# Fitting a nanobody to a helix-turn-helix protein

How does a binder cover an oily patch while satisfying the charged and polar groups around it? That is the problem posed by this site on a helix-turn-helix domain-containing protein from Lactobacillus. Its helices display phenylalanine, isoleucine and leucine, which benefit from burial, beside residues that give up water readily only when offered another partner.

Target sequence: MKIGQALKEERQKLGLTQEQMIKGIINKGHYSKIERGLESTSIDTLFRILLKHHIDISDFFNKVKDN

Starting nanobody: QVQLVESGGGSVQAGGSLRLSCAASGVIDRLLFMGWFRQAPGKQREFVAAIIWRSGRTYYADSVKGRFTITRDNAKNTMYLQMDSLKPEDTAVYYCNAIERDSSGNFRDYWGQGTQVTVSS

Residues are numbered sequentially along each chain, not by an antibody scheme. Each design is compared with its parent, the best design so far. Every structure, and every gain, loss or neutral effect, is a computational estimate rather than a measurement.

## The CDR2 and CDR3 contacts

Problem: Binder Arg57, in CDR2, sits near the like charge of target Arg48. What does Arg57Tyr do?

Solution: The edit is computed to be unfavorable and is dropped. Removing a repulsion sounds helpful, but no reliable pose emerges, so contacts cannot explain the result.

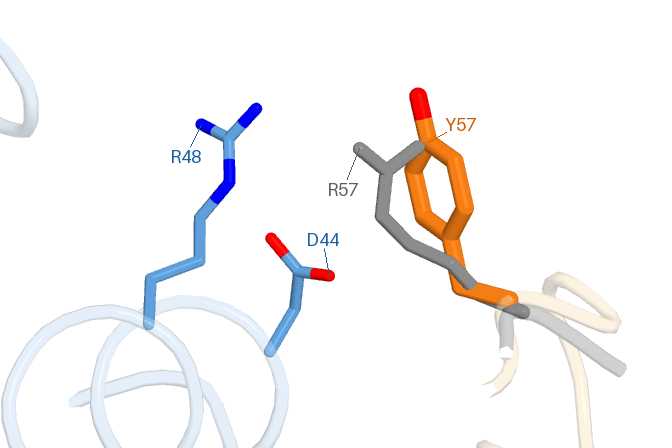
Arg57Tyr near target Asp44 and Arg48, with the old side chain gray, the new one orange and target residues blue. Only one of the repeated predictions is pictured each time, with dashes for its possible hydrogen bonds; the text follows the consensus of the predictions, so the two can differ.

Problem: Binder Phe107, in CDR3, rests against target Ile3, Phe61, Val64 and Lys65. How does Phe107Glu fare?

Solution: It is computed to be unfavorable, and the parent stays. The binder's placement is uncertain, but a carboxylate probably suits this largely nonpolar patch poorly, even with a lysine nearby.

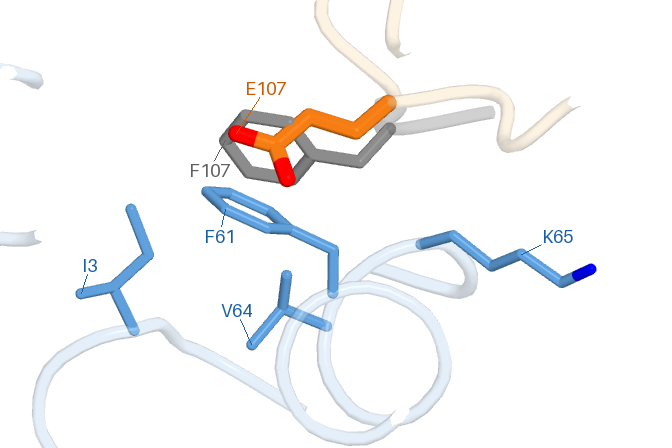
Phe107Glu laid onto the parent's pose, with target Ile3, Phe61, Val64 and Lys65.

Problem: Ile52Val shortens a CDR2 residue touching target Ile43 and Phe47, while Phe107Trp enlarges the ring beside target Ile3 and Phe61. What follows?

Solution: The pair is computed to be unfavorable, so neither is kept. Lost packing or crowding could be responsible, but without a dependable pose or separate tests, the cause stays open.

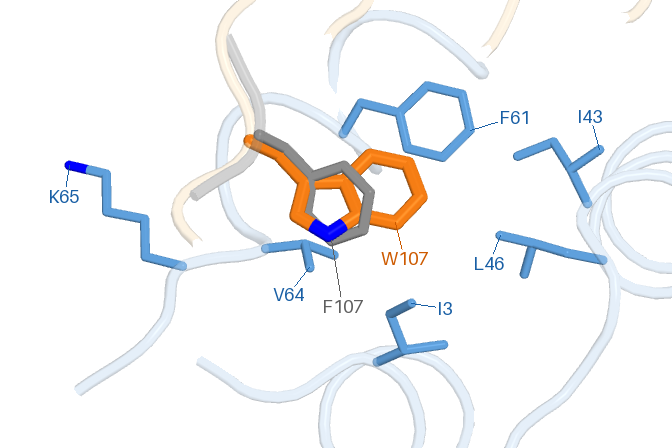
Phe107Trp among target Ile3, Ile43, Leu46, Phe61, Val64 and Lys65.

Problem: Binder Asp109, in CDR3, forms a salt bridge with target Lys65. What happens when Asp109Gln removes the charge?

Solution: The change is computed to be favorable, and this design becomes the parent. Gln109 lies against target Ser58 and hydrogen bonds to its backbone, its side chain and target Asn62. A longer amide that both donates and accepts hydrogen bonds plausibly fits this polar edge better. Elsewhere, binder Arg57 leaves target Arg48 to pair with Asp44, and binder Arg45 loses its salt bridge to target Asp56.

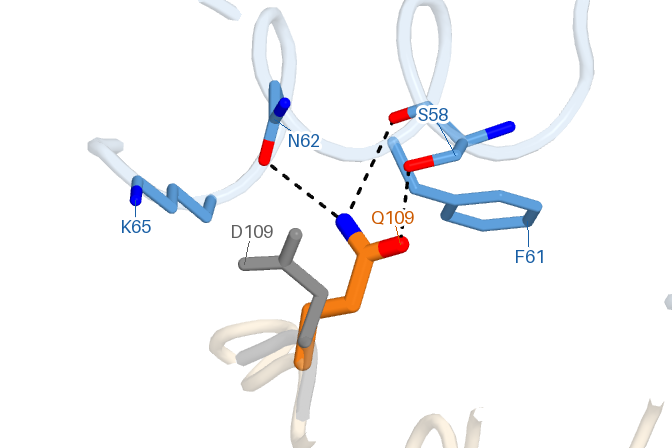
Asp109Gln with target Ser58, Phe61, Asn62 and Lys65.

Problem: Binder Gln109 now links target Ser58 and Asn62. How does Gln109His, offering another donor and acceptor, compare?

Solution: Histidine is computed to be unfavorable, so glutamine stays. The ring touches target Phe61 but makes none of the hydrogen bonds, perhaps because it holds its polar atoms in a different geometry.

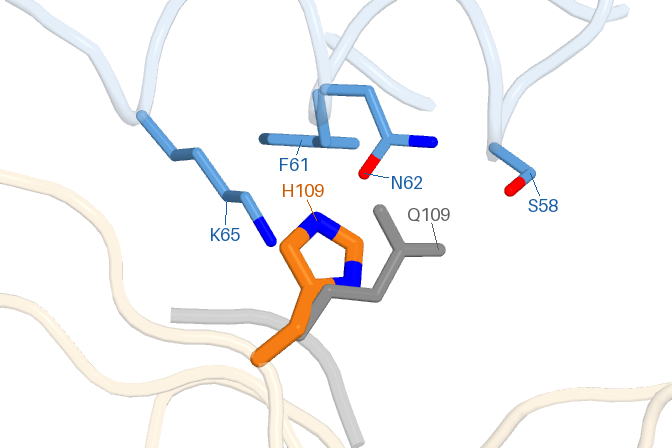
Gln109His with target Ser58, Phe61, Asn62 and Lys65.

## The aromatic patch

Problem: Binder Phe33, in CDR1, covers target Ile43, Phe47 and Phe61. What is the effect of Phe33Ala?

Solution: The effect is computed to be neutral, and the parent is retained. Ala33 reaches only target Phe47, but neighbors may compensate: binder Leu32 and Phe107 pick up target Ile43, and binder Ile99 picks up target Phe47.

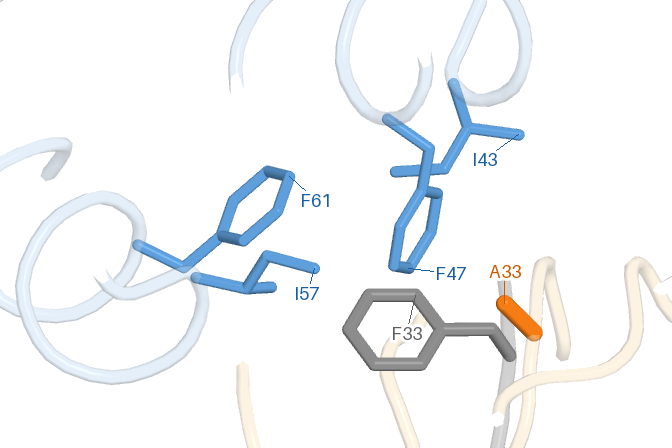
Phe33Ala facing target Ile43, Phe47, Ile57 and Phe61.

Problem: In this parent, binder Phe107 contacts target Ile3, Phe61 and Val64. Where does Phe107Asp lead?

Solution: This design is computed to be unfavorable and is set aside. The binder shifts, and Asp107 only grazes target Ile3, Ser40 and Thr41. As with glutamate, an acid seems unable to replace the ring's nonpolar surface.

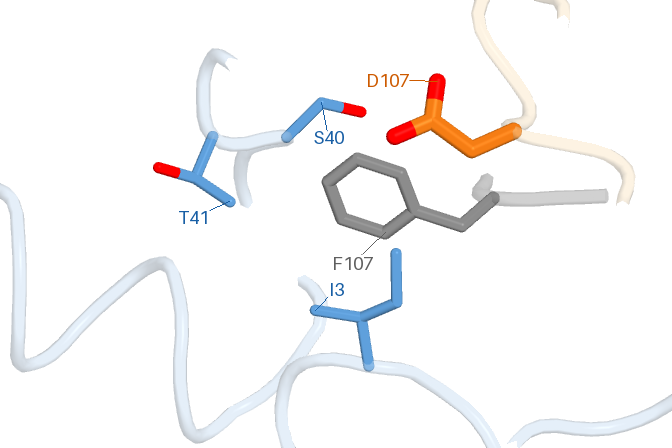
Phe107Asp with the parent laid onto the new pose, near target Ile3, Ser40 and Thr41.

## The polar rim and its neighbors

Problem: Gln109Ser puts a small hydroxyl where the binder's amide bonds to target Ser58 and Asn62. What results?

Solution: Serine is computed to be unfavorable and is not adopted. It keeps no lasting contact with the target, probably because it is too short to cross the gap.

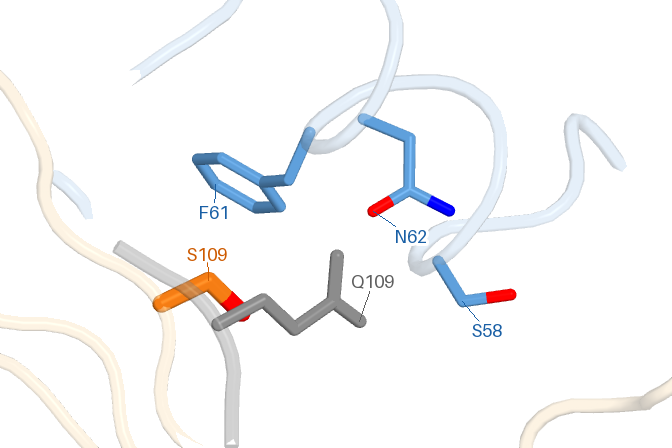
Gln109Ser opposite target Ser58, Phe61 and Asn62.

Problem: Gln109Arg replaces the same link to target Ser58 and Asn62 with a long, positive side chain. How does it do?

Solution: Arginine too is computed to be unfavorable, leaving Gln109 in place. It touches and hydrogen bonds to target Asn62 but loses Ser58, suggesting that reach alone is insufficient.

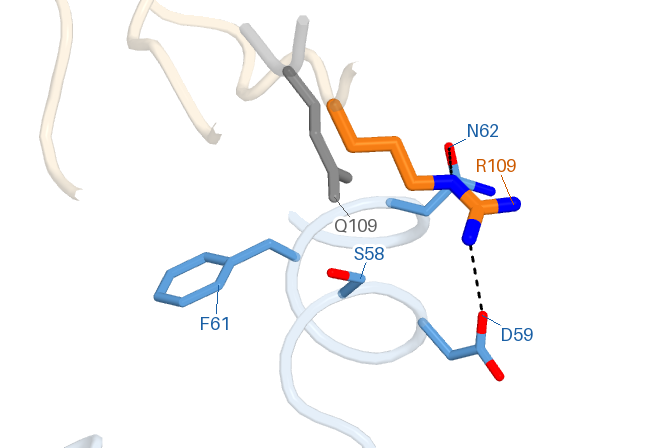
Gln109Arg with target Ser58, Asp59, Phe61 and Asn62.

Problem: Binder Tyr59, in CDR2, hydrogen bonds to target Asp44 and lies across Phe47, Arg48 and Leu51. What does Tyr59Arg bring?

Solution: The swap is computed to be unfavorable, and tyrosine remains. Arg59 keeps those packing partners and forms a salt bridge with target Asp44, but it also brings positive charge near target Arg48. That repulsion may outweigh the new pairing.

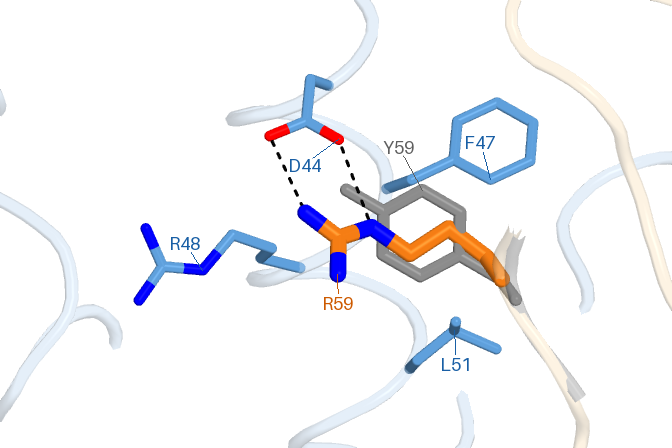
Tyr59Arg with target Asp44, Phe47, Arg48 and Leu51.

Problem: In CDR3, Asn106 hydrogen bonds to target Asn67, and Phe107 covers target Ile3, Phe61 and Val64. What do Asn106Arg and Phe107Asp do together?

Solution: The combination is computed to be strongly unfavorable and is discarded. No trustworthy pose is found. Phe107Asp is a suspect, given its result alone, but the arginine's share cannot be separated.

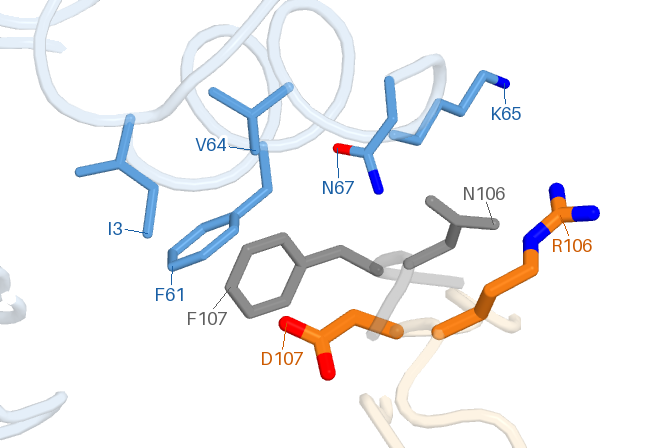
Phe107Asp and Asn106Arg laid onto the parent's pose, with target Ile3, Phe61, Val64, Lys65 and Asn67.

Problem: Binder Arg57 pairs with target Asp44, and binder Gln109 bonds to target Ser58 and Asn62. How about Arg57Tyr with Gln109His?

Solution: Together they are computed to be unfavorable, and the parent stands. Tyr57 touches target Asp44 without a salt bridge, while His109 meets target Phe61 and bonds to Asn62 but misses Ser58. Either lost polar link could matter.

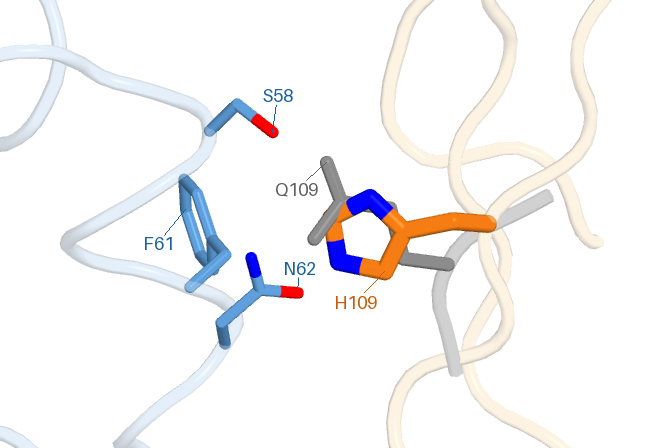
Gln109His beside target Ser58, Phe61 and Asn62.

## Around target Phe61 and the nearby loop

Problem: Phe33His puts a polar ring where the binder touches target Ile43, Phe47 and Phe61. What is the outcome?

Solution: It is computed to be unfavorable, so Phe33 stays. His33 contacts only target Phe47. Alanine loses the same contacts without penalty, so the cost may come from burying polar nitrogens, or from the absence of compensation by neighbors.

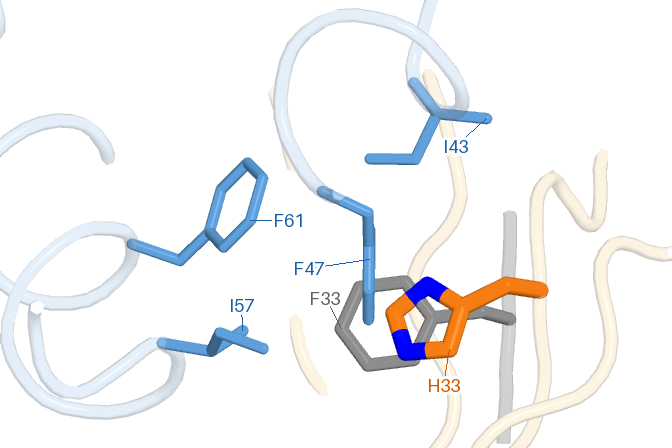
Phe33His facing target Ile43, Phe47, Ile57 and Phe61.

Problem: In CDR3, Ile99 leans on target Phe61, and Asn106 bonds to target Asn67. What comes of Ile99Leu with Asn106Arg?

Solution: This pair is computed to be favorable, and both edits enter the parent. Leu99 still touches target Phe61, while Arg106 forms a salt bridge with target Asp66. The charge pair, the reshaped packing or both may help, since neither edit is tested alone.

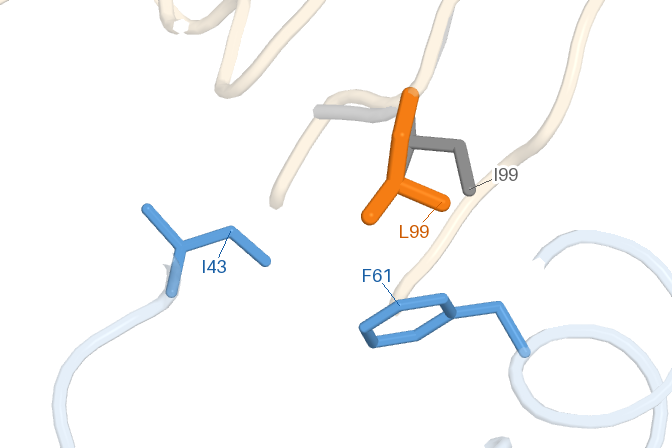
Ile99Leu with target Ile43 and Phe61.

## Around target Asp44

Problem: Binder Ile52 contacts target Ile43, Asp44 and Phe47, while Gly105, in CDR3, just brushes target Asn67. How do Ile52Thr and Gly105Asp fare?

Solution: They are computed to be neutral and are not carried forward. Thr52 keeps its neighbors and hydrogen bonds to target Asp44, as does binder Ser55, while Asp105 finds no stable partner. The new bonds may merely repay the cost of shedding water.

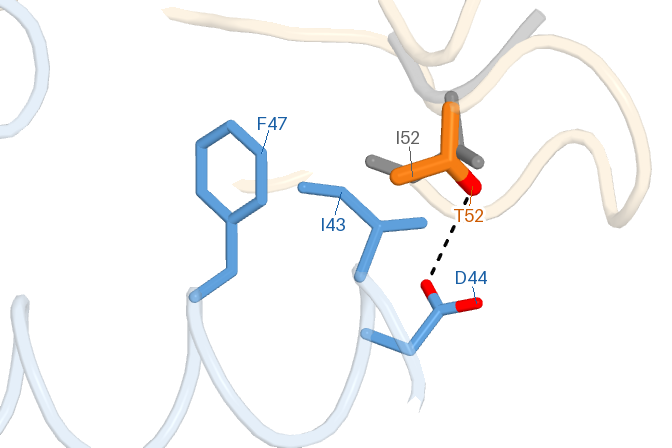
Ile52Thr with target Ile43, Asp44 and Phe47.

Problem: Arg57His alters the binder's salt bridge to target Asp44, and Gln109Ile replaces the amide bonded to target Ser58 and Asn62. What is the net effect?

Solution: The design is computed to be unfavorable, and neither edit is kept. Binder His57 and Ser55 hydrogen bond to target Asp44. Ile109 sits against target Ser58, Phe61 and Asn62, but its side chain cannot hydrogen bond. That is a plausible cause, though the edits are not separated.

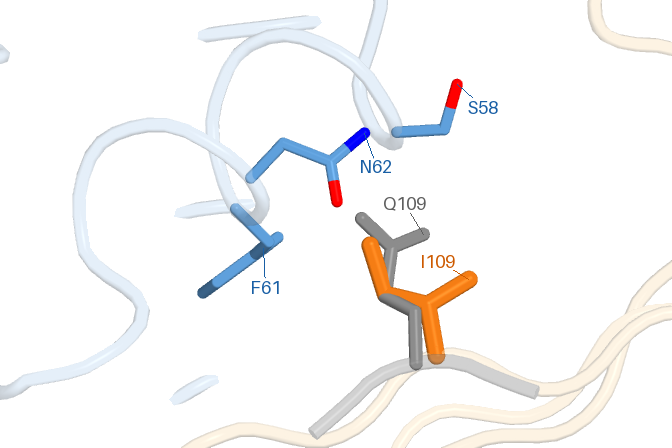
Gln109Ile with target Ser58, Phe61 and Asn62.

Problem: Binder Arg57 still holds its salt bridge to target Asp44. What does Arg57Asn do?

Solution: Asparagine is computed to be favorable and joins the parent. It nestles against target Asp44 and hydrogen bonds to it, and binder Ser55 bonds there too. A compact, neutral donor may satisfy this acid without adding positive charge near target Arg48. The Ser55 bond also appears in designs that do not improve, so it is unlikely to be the whole explanation.

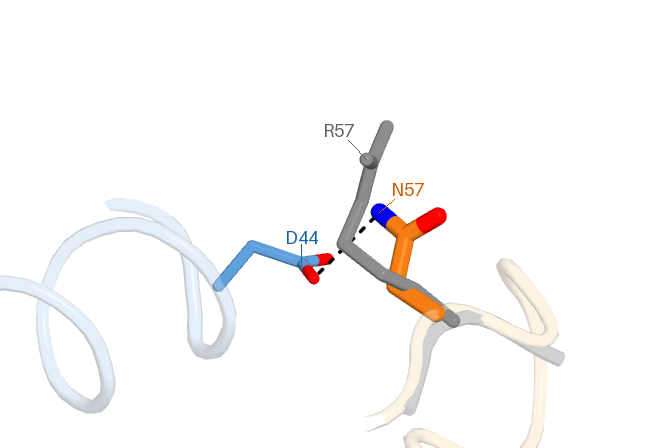
Arg57Asn beside target Asp44.

## The rings of CDR3 and CDR1

Problem: Phe107Tyr adds a hydroxyl to the binder ring covering target Ile3, Phe61 and Val64. How does the design respond?

Solution: The edit is computed to make little difference, and Phe107 is retained. Tyr107 keeps the same partners, which suggests that the ring does the work and the hydroxyl is tolerated.

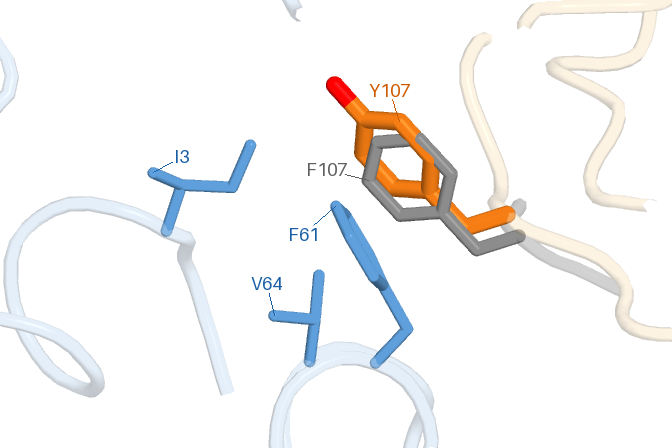
Phe107Tyr with target Ile3, Phe61 and Val64.

Problem: Binder Phe33 now meets target Phe47, Ile57 and Phe61. What happens with Phe33Tyr?

Solution: This is also computed to be neutral, so the parent is unchanged. Tyr33 preserves those contacts and adds target Ile43, a contact that apparently brings little net benefit.

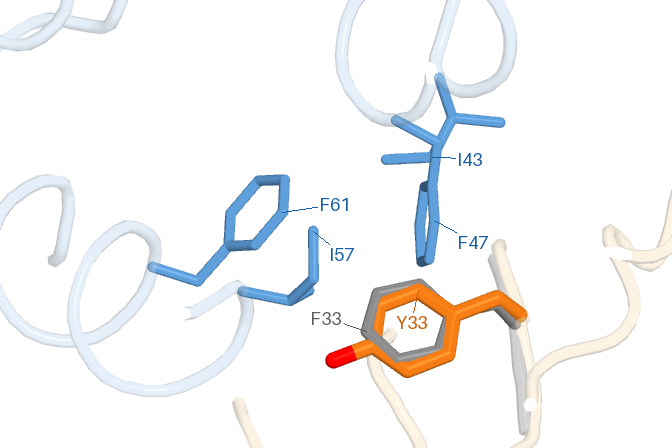
Phe33Tyr facing target Ile43, Phe47, Ile57 and Phe61.

## The whole interface

The best design overall carries Arg57Asn, Ile99Leu, Asn106Arg and Asp109Gln. It is computed to be far more favorable than the start, with moderate confidence in its predicted interface.

Final sequence: QVQLVESGGGSVQAGGSLRLSCAASGVIDRLLFMGWFRQAPGKQREFVAAIIWRSGNTYYADSVKGRFTITRDNAKNTMYLQMDSLKPEDTAVYYCNALERDSSGRFRQYWGQGTQVTVSS

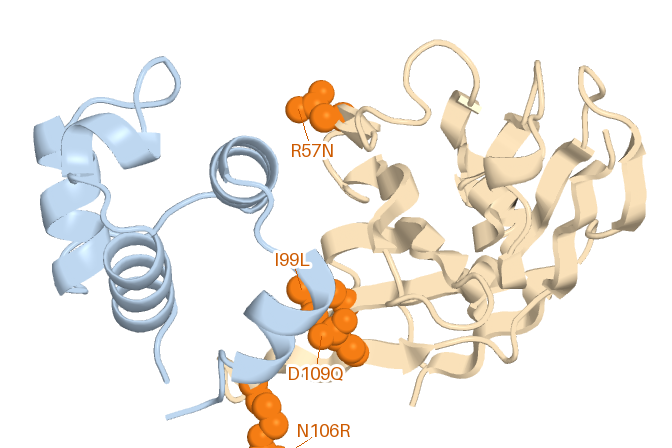
The final complex, with the target pale blue, the binder pale orange and side chains that differ from the start as orange spheres.

The predictions favor a nonpolar center. Binder Phe33, Phe47, Ala50, Ile52 and Tyr59 surround target Phe47, while binder Leu99 and Phe107 meet target Phe61. Binder position 107 does best with phenylalanine or tyrosine. Position 33 is more forgiving, accepting phenylalanine, tyrosine or even alanine.

At the rim, they favor well-placed hydrogen bonds: binder Gln109 spanning target Ser58 and Asn62, and binder Ser55, Asn57 and Tyr59 gathered around target Asp44. Binder Arg106, facing target Asp66, has support only in combination with Leu99.

On the binder, the predictions argue against acids at 107, histidine at 33, tyrosine at 57, arginine at 59, and replacements at 109 that give up the hydrogen bonds to target Ser58. A salt bridge is not automatically the best choice for this target: at binder positions 57 and 109, a neutral amide is predicted to serve better.